# Editing a minibinder against a Campylobacter restriction-modification protein

The target was a Campylobacter type I restriction modification DNA specificity domain-containing protein, or possibly one domain of it.

Target sequence: MNATQSHPLESLLAQHCPNGVEFKRLGEVCEIDGGKLNANKAQESGAYTFFTYDYKNPKFVDSYAWDTEALIVCKKDNGEEPCRYFEGKFNAFQWMRILHSFKNVNIHFLKYYFNATFMRFLQKNIINISLPYIAMDTIKKFQIPLPPLVVQEKIVEILDTFTELQAELQAELAARRKQYTYYRDKLLS

Starting binder: MKEILKALKKKALEIVVFILENYNKEPFKNKKKSKKKVKSASKELDKALDLDKSLLEAYKKRR

Folding the sequences together gives this model.
């Protein structure tokens, strides 16, 4: 009765959630702030991370507004994930949403769920279609599943397994590229 | 292979979301039908995990 426990998640749900999983509004499980600074405060270097739309070009500031574990959220429509994890001192552009001070919620579980579902939720909210930012009322109403923490932790463990294997493959591919380049250069020289 | 592994993680995440939504406490959900769907989805999650591991192992053997 053991090797096919796909089943570990199914078993935990049956054991801990016999009557189903409660869904709660995001605003009931964490604090949600808006960013504090205009984008023109962004520097190419500085003491603290400054979160903006531009995930690929890091920006910085010399003063911080938060010193916490947080999810930083913005409106994205280009296939990039709307939600980033950070722990530490940071500031954020005024259209960012800062989720922090979580209660009975595993932050990594929430990040997975948020990135999988939030954009679909937002597209159904017609008021937000024309806005350049996520309305505070809208993000507070976003419904998330809150199974017991043990189930949340198992889900994170399962999903992190894929990240771990991906990292191992990336390292192996990088090593093979170095080998190929070395032998190609040796044969051509 | 990088794209295959990225696609597998995305599929696993979609399966987890499906399982959670089918376990929703909504009073109008059919619990028997939901449990059957969750069982089927859990088997698909296991297949995705097994495939991911098999692809990595096959890649390592080809060095």
């Amino acid at each position: 009765m053991n090797a096919t426990q796909s089943h570990p998640l199914e078993s935990l749900l049956a054991q801990h959630c016999p009557n189903g999983v409660e869904f709660k509004r995001l605003g009931e499980v964490c604090e949600i702030d808006g960013g504090k600074l205009n984008a023109n405060k962004a520097q190419e270097s500085g003491a603290y991370t400054f979160f903006t739309y531009d995930y690929k070009n890091p920006k910085f500031v010399d003063s911080y507004a938060w010193d916490t574990e947080a999810l930083i959220v913005c409106k994205k429509d280009n296939g990039e994930e709307p939600c980033r994890y950070f722990e530490g001192k940071f500031n954020a552009f005024q259209w960012m949403r800062i989720l922090h001070s979580f209660k009975n919620v595993n932050i990594h579980f929430l990040k997975y769920y948020f990135n999988a579902t939030f954009m679909r939720f937002l597209q159904k909210n017609i008021i937000n279609i024309s806005l350049p930012y996520i309305a505070m009322d809208t993000i507070k109403k976003f419904q998330i599943p809150l199974p017991p923490l043990v189930v949340q932790e198992k889900i994170v463990e399962i999903l992190d397994t894929f990240t771990e294997l991906q990292a191992e493959l990336q390292a192996e591919l990088a090593a093979r590229r170095k080998q190929y380049t070395y032998y190609r250069d040796k044969l051509l020289s | 292979m990088k794209e295959i592994l990225k696609a597998l993680k995305k599929k696993a995440l979609e399966i987890v979301v499906f399982i959670l939504e089918n376990y929703n406490k909504e009073p109008f959900k059919n619990k028997k039908k939901s449990k059957k769907k969750v069982k089927s989805a859990s088997k698909e999650l296991d297949k995705a995990l097994d495939l991911d591991k098999s692809l990595l192992e096959a890649y390592k053997k080809r060095r």

All structures and binding effects here are model predictions, and experiments might show otherwise.

## Mutant 1

With methionine in place of Leu8, asparagine in place of Lys9, leucine in place of Tyr23 and histidine in place of Lys31, the binder was expected to bind about as tightly. The starting design remained the reference, the best design so far.

Binder positions 8 and 9, in the first helix, shifted from target Phe162 toward Gln166. Leu23 covered less surface than tyrosine but kept the backbone hydrogen bond to target Val21, which needs no particular side chain.

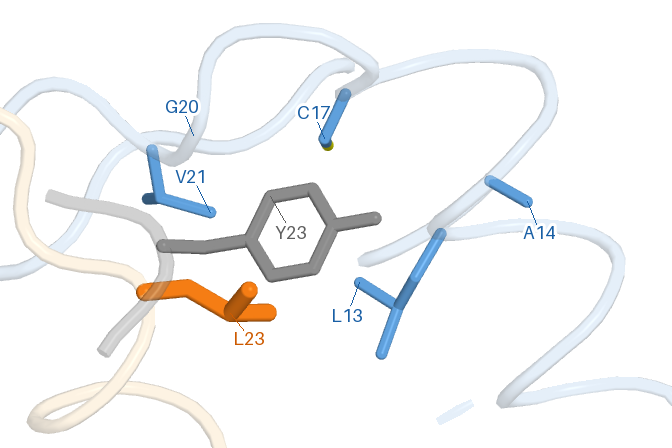
Leucine in place of binder Tyr23 near target Leu13, Cys17, Gly20 and Val21, with the old side chain gray, the new one orange and target residues blue. Here and below, any dashes link polar atoms that lie close in one sampled model; the text follows the consensus of the predictions, so the two can differ.

## Mutant 2

Introduced together, leucine in place of Lys2 and histidine in place of Asn24 improved the predicted affinity. This mutant became the reference.

Lysine had only grazed target Gln170, whereas leucine rested against both Gln166 and Gln170. In the binder's loop, histidine lay against target Phe23, as asparagine had. Either edit could have supplied the gain.

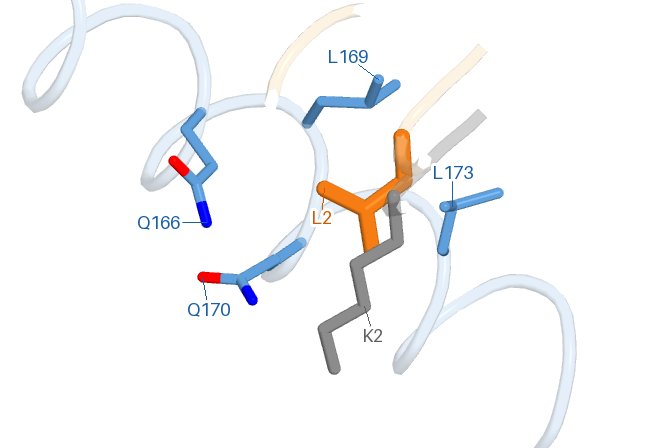
Leucine in place of binder Lys2, with target Gln166, Leu169, Gln170 and Leu173.

## Mutant 3

Versus the reference, the mutant with isoleucine in place of Leu45 was predicted to be the weaker binder, and it was dropped.

Leucine, in the binder's second helix, had nestled against target Ile158. Isoleucine only brushed it, along with His7 and Leu9. The two side chains are equally large, but isoleucine branches nearer the backbone, so shape seemed to matter.

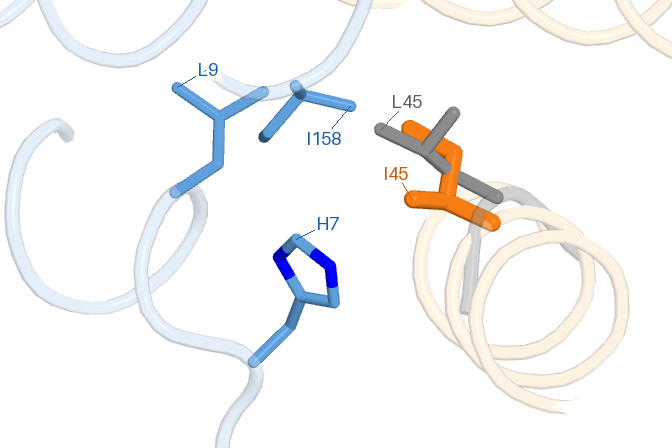
Isoleucine in place of binder Leu45, with target His7, Leu9 and Ile158.

## Mutant 4

With asparagine in place of Leu45, the binder was expected to bind far less tightly, and the reference stood.

The complex could not be modelled reliably, so the new contacts were unknown. A polar amide would plausibly make a poor partner for the hydrocarbon side chain of target Ile158.

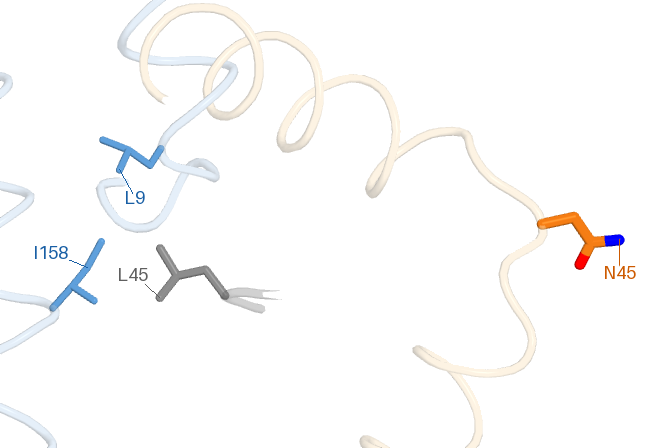
Asparagine in place of binder Leu45, laid onto the earlier design's pose, with target Leu9 and Ile158.

## Mutant 5

Alanine in place of Leu8 and phenylalanine in place of Val16 severely compromised the predicted affinity. Neither was kept.

Ala8 still met target Phe162. Where valine had touched target Ile155, the ring also reached Leu9, Ile158 and Leu159, but binder Ile19, Val38 and Leu45 lost their packing. The ring may have crowded the interface, although its effect was not isolated.

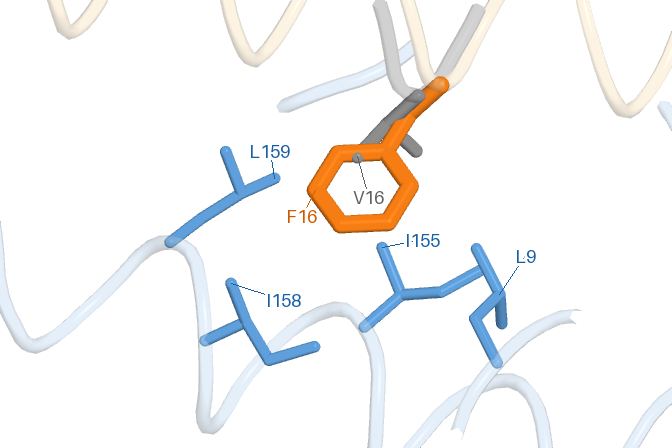
Phenylalanine in place of binder Val16, with target Leu9, Ile155, Ile158 and Leu159.

## Mutant 6

The mutant with glutamate in place of Leu5, glycine in place of Lys6, proline in place of Ala12 and arginine in place of Lys25 was computed to be about as good a binder as the reference, which stayed.

Binder position 5 let go of target Leu165 and Leu169, positions 6 and 25 lost faint contacts, and Pro12 stayed against target Phe162. New contacts from binder Ser42 to target Glu10 may have compensated. Even so, tolerance of two helix-breaking residues was hard to explain.

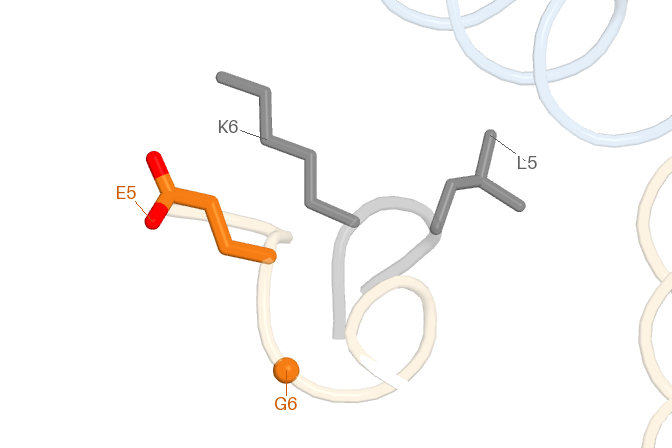
Glutamate in place of binder Leu5 and glycine in place of Lys6, with the old binder laid onto the new pose and no target residue near enough to draw.

## Mutant 7

With glutamine in place of Leu2, the binder was expected to bind about as tightly, leaving the reference unchanged.

Glutamine only skimmed target Gln166 and Gln170, where leucine had packed. Close hydrophobic contact at this end of the helix therefore appeared dispensable.

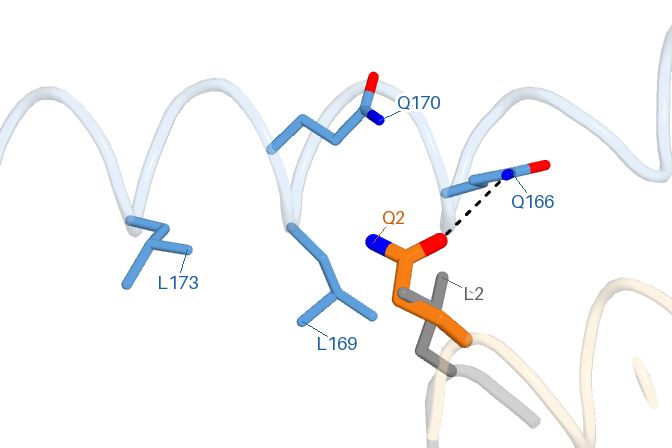
Glutamine in place of binder Leu2, with target Gln166, Leu169, Gln170 and Leu173.

## Mutant 8

Introduced into the second helix, leucine in place of Val38 roughly conserved the predicted affinity and was not adopted.

Valine had leaned on target Glu10, while leucine found no lasting partner. That pairing of a nonpolar side chain with a charged one probably contributed little.

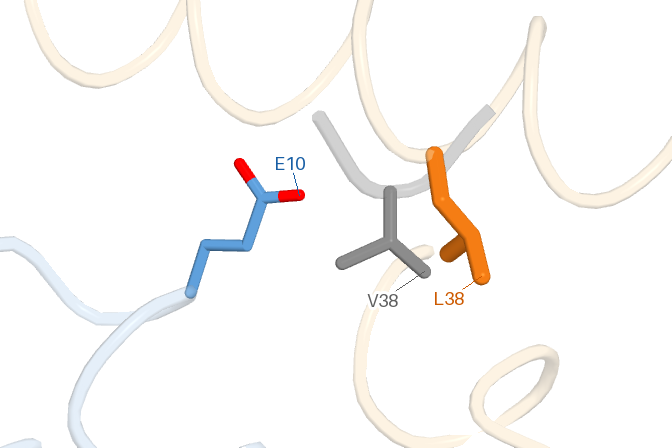
Leucine in place of binder Val38, with target Glu10.

## Mutant 9

Versus the reference, the mutant with phenylalanine in place of Tyr59 was predicted to be an about equally good binder. Tyrosine was retained.

Removing the hydroxyl removed a hydrogen bond to target Glu172, but the ring still lay against Leu165, Leu169 and Glu172. The ring seemed the more useful part, perhaps because water competes for exposed hydrogen bonds.

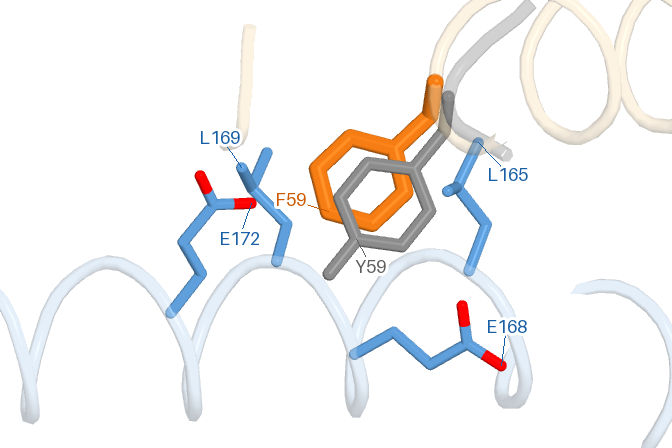
Phenylalanine in place of binder Tyr59, with target Leu165, Glu168, Leu169 and Glu172.

## Mutant 10

With glutamate in place of Leu8, methionine in place of Glu21, aspartate in place of Tyr23 and tyrosine in place of Asp52, the binder was expected to bind less tightly. The edits were discarded.

Glu8 drew back from target Phe162, and Asp23 abandoned target Leu13 and Cys17, so charges had replaced packing at both sites. Met21 reached target Phe23 but gave up a hydrogen bond to Tyr113 and a salt bridge to Arg120. Tyr52's added contact with target Leu165 evidently did not rescue the combination.

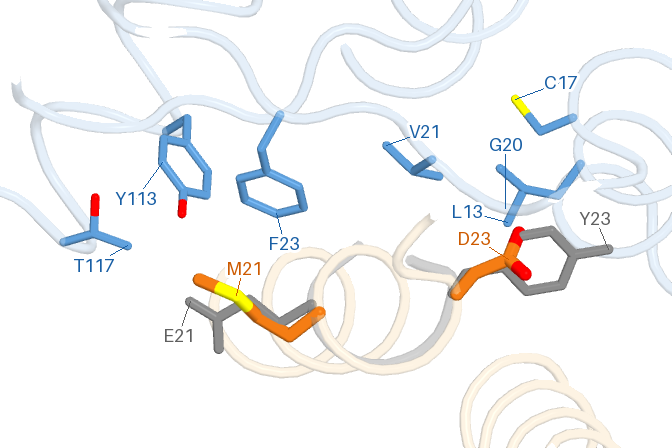
Aspartate in place of binder Tyr23 and methionine in place of Glu21, with target Leu13, Cys17, Val21, Phe23 and Tyr113.

## Mutant 11

Together, valine in place of Lys9, histidine in place of Glu21, leucine in place of Ser42 and leucine in place of Ala48 raised the predicted affinity. This mutant became the reference.

Val9 exchanged a hydrogen bond to target Thr163 for packing, and both it and Leu48 touched target Phe162. His21 lost the salt bridge to target Arg120 but kept the bond to Tyr113 and added contact with Phe23. Leu42 covered target His7, Leu9 and Glu10, where serine had hardly reached. Better burial of nonpolar surface was a plausible cause, though no single edit could be credited.

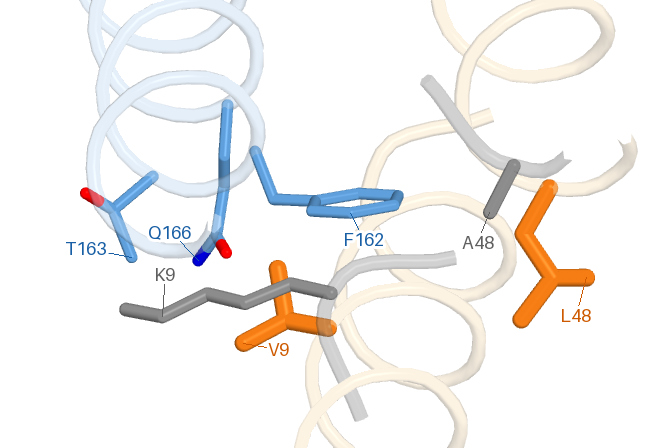
Valine in place of binder Lys9 and leucine in place of Ala48, with target Phe162, Thr163 and Gln166.

## Mutant 12

Versus the reference, the mutant with methionine in place of Ala12 was modelled as a much weaker binder, and it was rejected.

Methionine still touched target Phe162, but binder Leu45, Leu48 and Leu49 lost contact with target Ile158, Phe162 and Thr161, respectively. The long side chain may have wedged the second helix away, whereas compact proline had been tolerated in mutant 6.

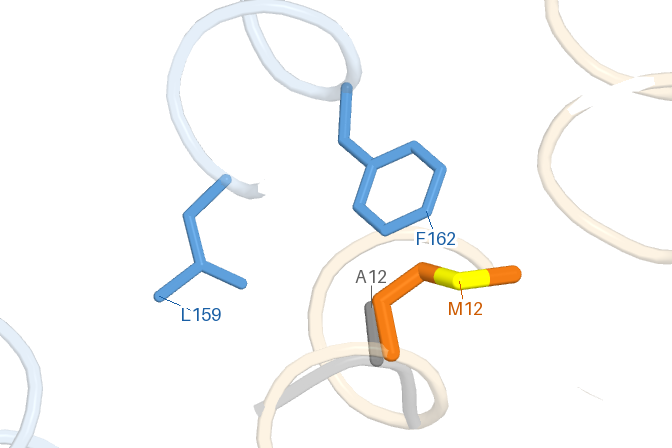
Methionine in place of binder Ala12, with target Leu159 and Phe162.

## Mutant 13

With alanine in place of Asp52, the binder was expected to bind more tightly. This mutant became the reference.

Aspartate had pressed against target Phe162 and Leu165, while alanine only grazed Leu165. Binder Lys53 now met that leucine, and binder Lys6 and Val9 reached target Gln166. Removing a charge from a nonpolar surface probably helped, and alanine's preference for helices may have too.

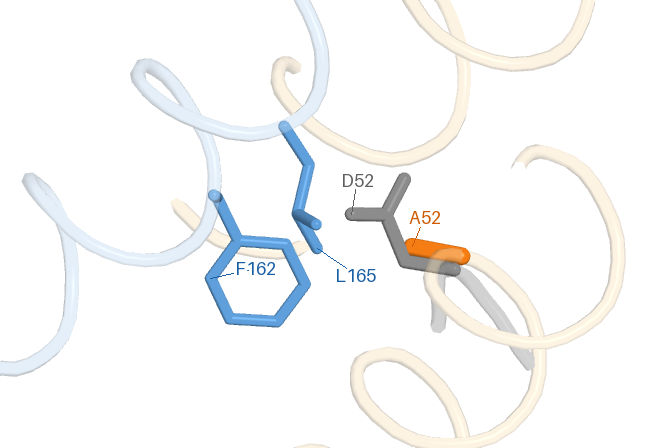
Alanine in place of binder Asp52, with target Phe162 and Leu165.

## Mutant 14

Lysine in place of Leu2, asparagine in place of Phe28, alanine in place of Leu45 and asparagine in place of Lys60 lowered the predicted affinity and were not carried forward.

Binder positions 2 and 28 left the target, Ala45 no longer reached target Ile158, and Asn60 lost the salt bridge to target Glu168. The loss at position 45 fitted its earlier sensitivity, but any of the edits could have contributed.

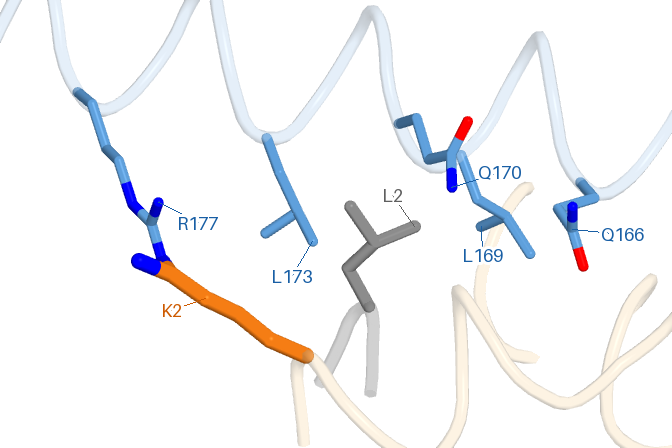
Lysine in place of binder Leu2, with target Gln166, Leu169, Gln170 and Leu173.

## Mutant 15

The mutant with tyrosine in place of Leu5, arginine in place of His21, alanine in place of Tyr23 and tyrosine in place of Lys25 was predicted to bind more weakly than the reference, which stood.

Tyr5 added contact with target Leu165, but Arg21 lost the hydrogen bond to target Tyr113. Ala23 kept only its backbone bond to target Val21, and Tyr25 lost the corresponding bond. This suggested a looser modelled fit around the binder's loop.

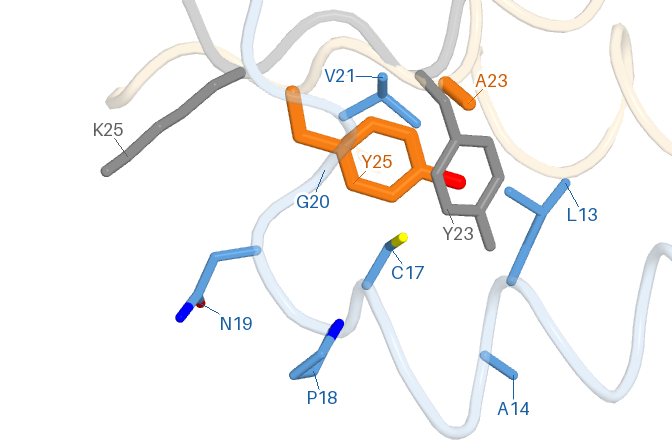
Alanine in place of binder Tyr23 and tyrosine in place of Lys25, with target Leu13, Cys17, Asn19, Gly20 and Val21.

## Mutant 16

With phenylalanine in place of Leu5, serine in place of Ala12, asparagine in place of Leu49 and methionine in place of Lys53, the binder was expected to bind less tightly. None was kept.

Phe5 gained target Leu165, and Met53 touched it as lysine had. Asn49 traded packing on target Thr161 for a hydrogen bond. Both Ser12 and Asn49 put polar groups against target Phe162, a possible reason for the decline.

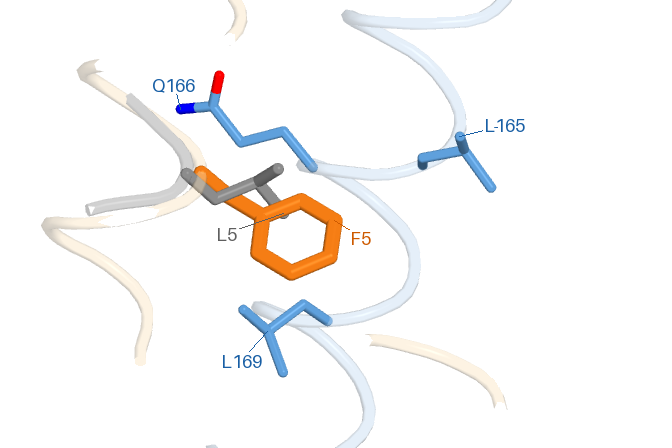
Phenylalanine in place of binder Leu5, with target Leu165, Gln166 and Leu169.

## Mutant 17

Introduced together, lysine in place of Val9, isoleucine in place of Leu13, asparagine in place of His24 and glutamine in place of Lys25 left the predicted affinity essentially unchanged, and the reference stayed.

Lys9 regained its hydrogen bond to target Thr163, while Ile13 kept target Tyr112 and Leu159 but lost Ala116. Asn24 and Gln25 made only light contacts. Reverting positions 9 and 24 suggested that neither earlier edit was essential.

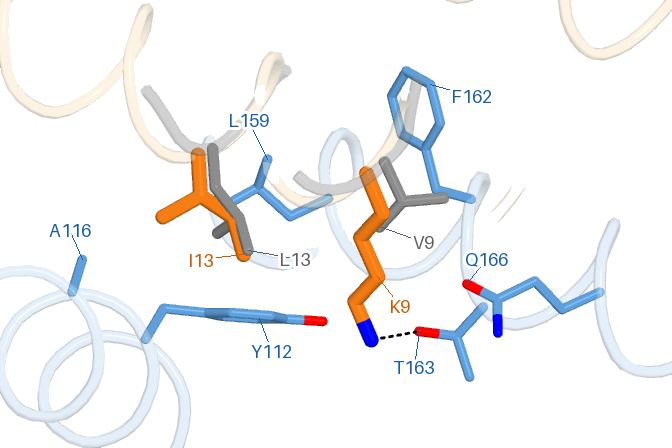
Lysine in place of binder Val9 and isoleucine in place of Leu13, with target Tyr112, Ala116, Leu159, Phe162 and Thr163.

## Mutant 18

Versus the reference, the mutant with phenylalanine in place of Leu56 was predicted to be a comparable binder, and it was not adopted.

The ring kept leucine's contacts with target Glu168 and Leu169 and added Leu165, which binder Lys53 lost. Packing seemed merely to have been redistributed.

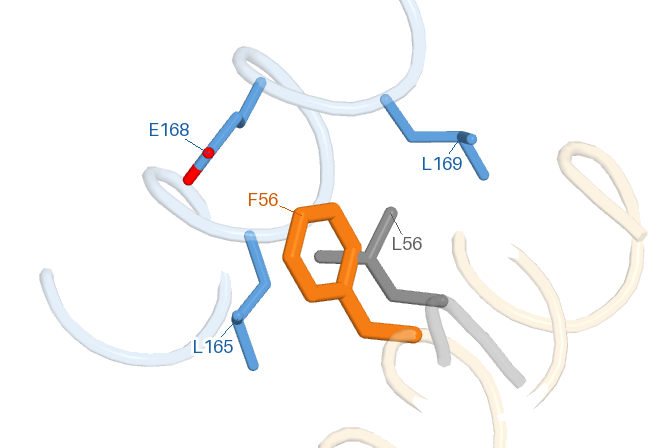
Phenylalanine in place of binder Leu56, with target Leu165, Glu168 and Leu169.

## What the predictions favored

The best design was mutant 13, which carried Leu2, Val9, His21, His24, Leu42, Leu48 and Ala52. It had a confidently modelled interface and was predicted to bind far better than the starting design.

Final binder: MLEILKALVKKALEIVVFILHNYHKEPFKNKKKSKKKVKSALKELDKLLDLAKSLLEAYKKRR

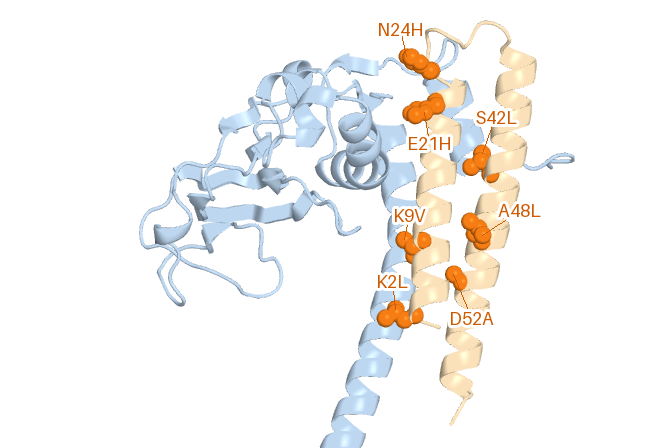
The final complex, with the target pale blue, the binder pale orange and side chains that differ from the start as orange spheres.

The predictions favored nonpolar side chains of the right size around target Ile155, Ile158, Leu159 and Phe162. In the binder, that meant leucine at 45, a compact residue at 12 and alanine rather than aspartate at 52. With less direct evidence, they also favored valine at 16 and leucine at 42, 48 and 49.

Near target Val21 and Phe23, the preferred designs had a sizeable hydrophobic residue at binder position 23 and histidine at 21, hydrogen bonded to target Tyr113. Binder positions 2, 38, 56 and 59 each tolerated a substitution. The things to avoid were a long side chain at 12, a β-branched or polar one at 45 and, more tentatively, bulk at 16 or polar groups against target Phe162.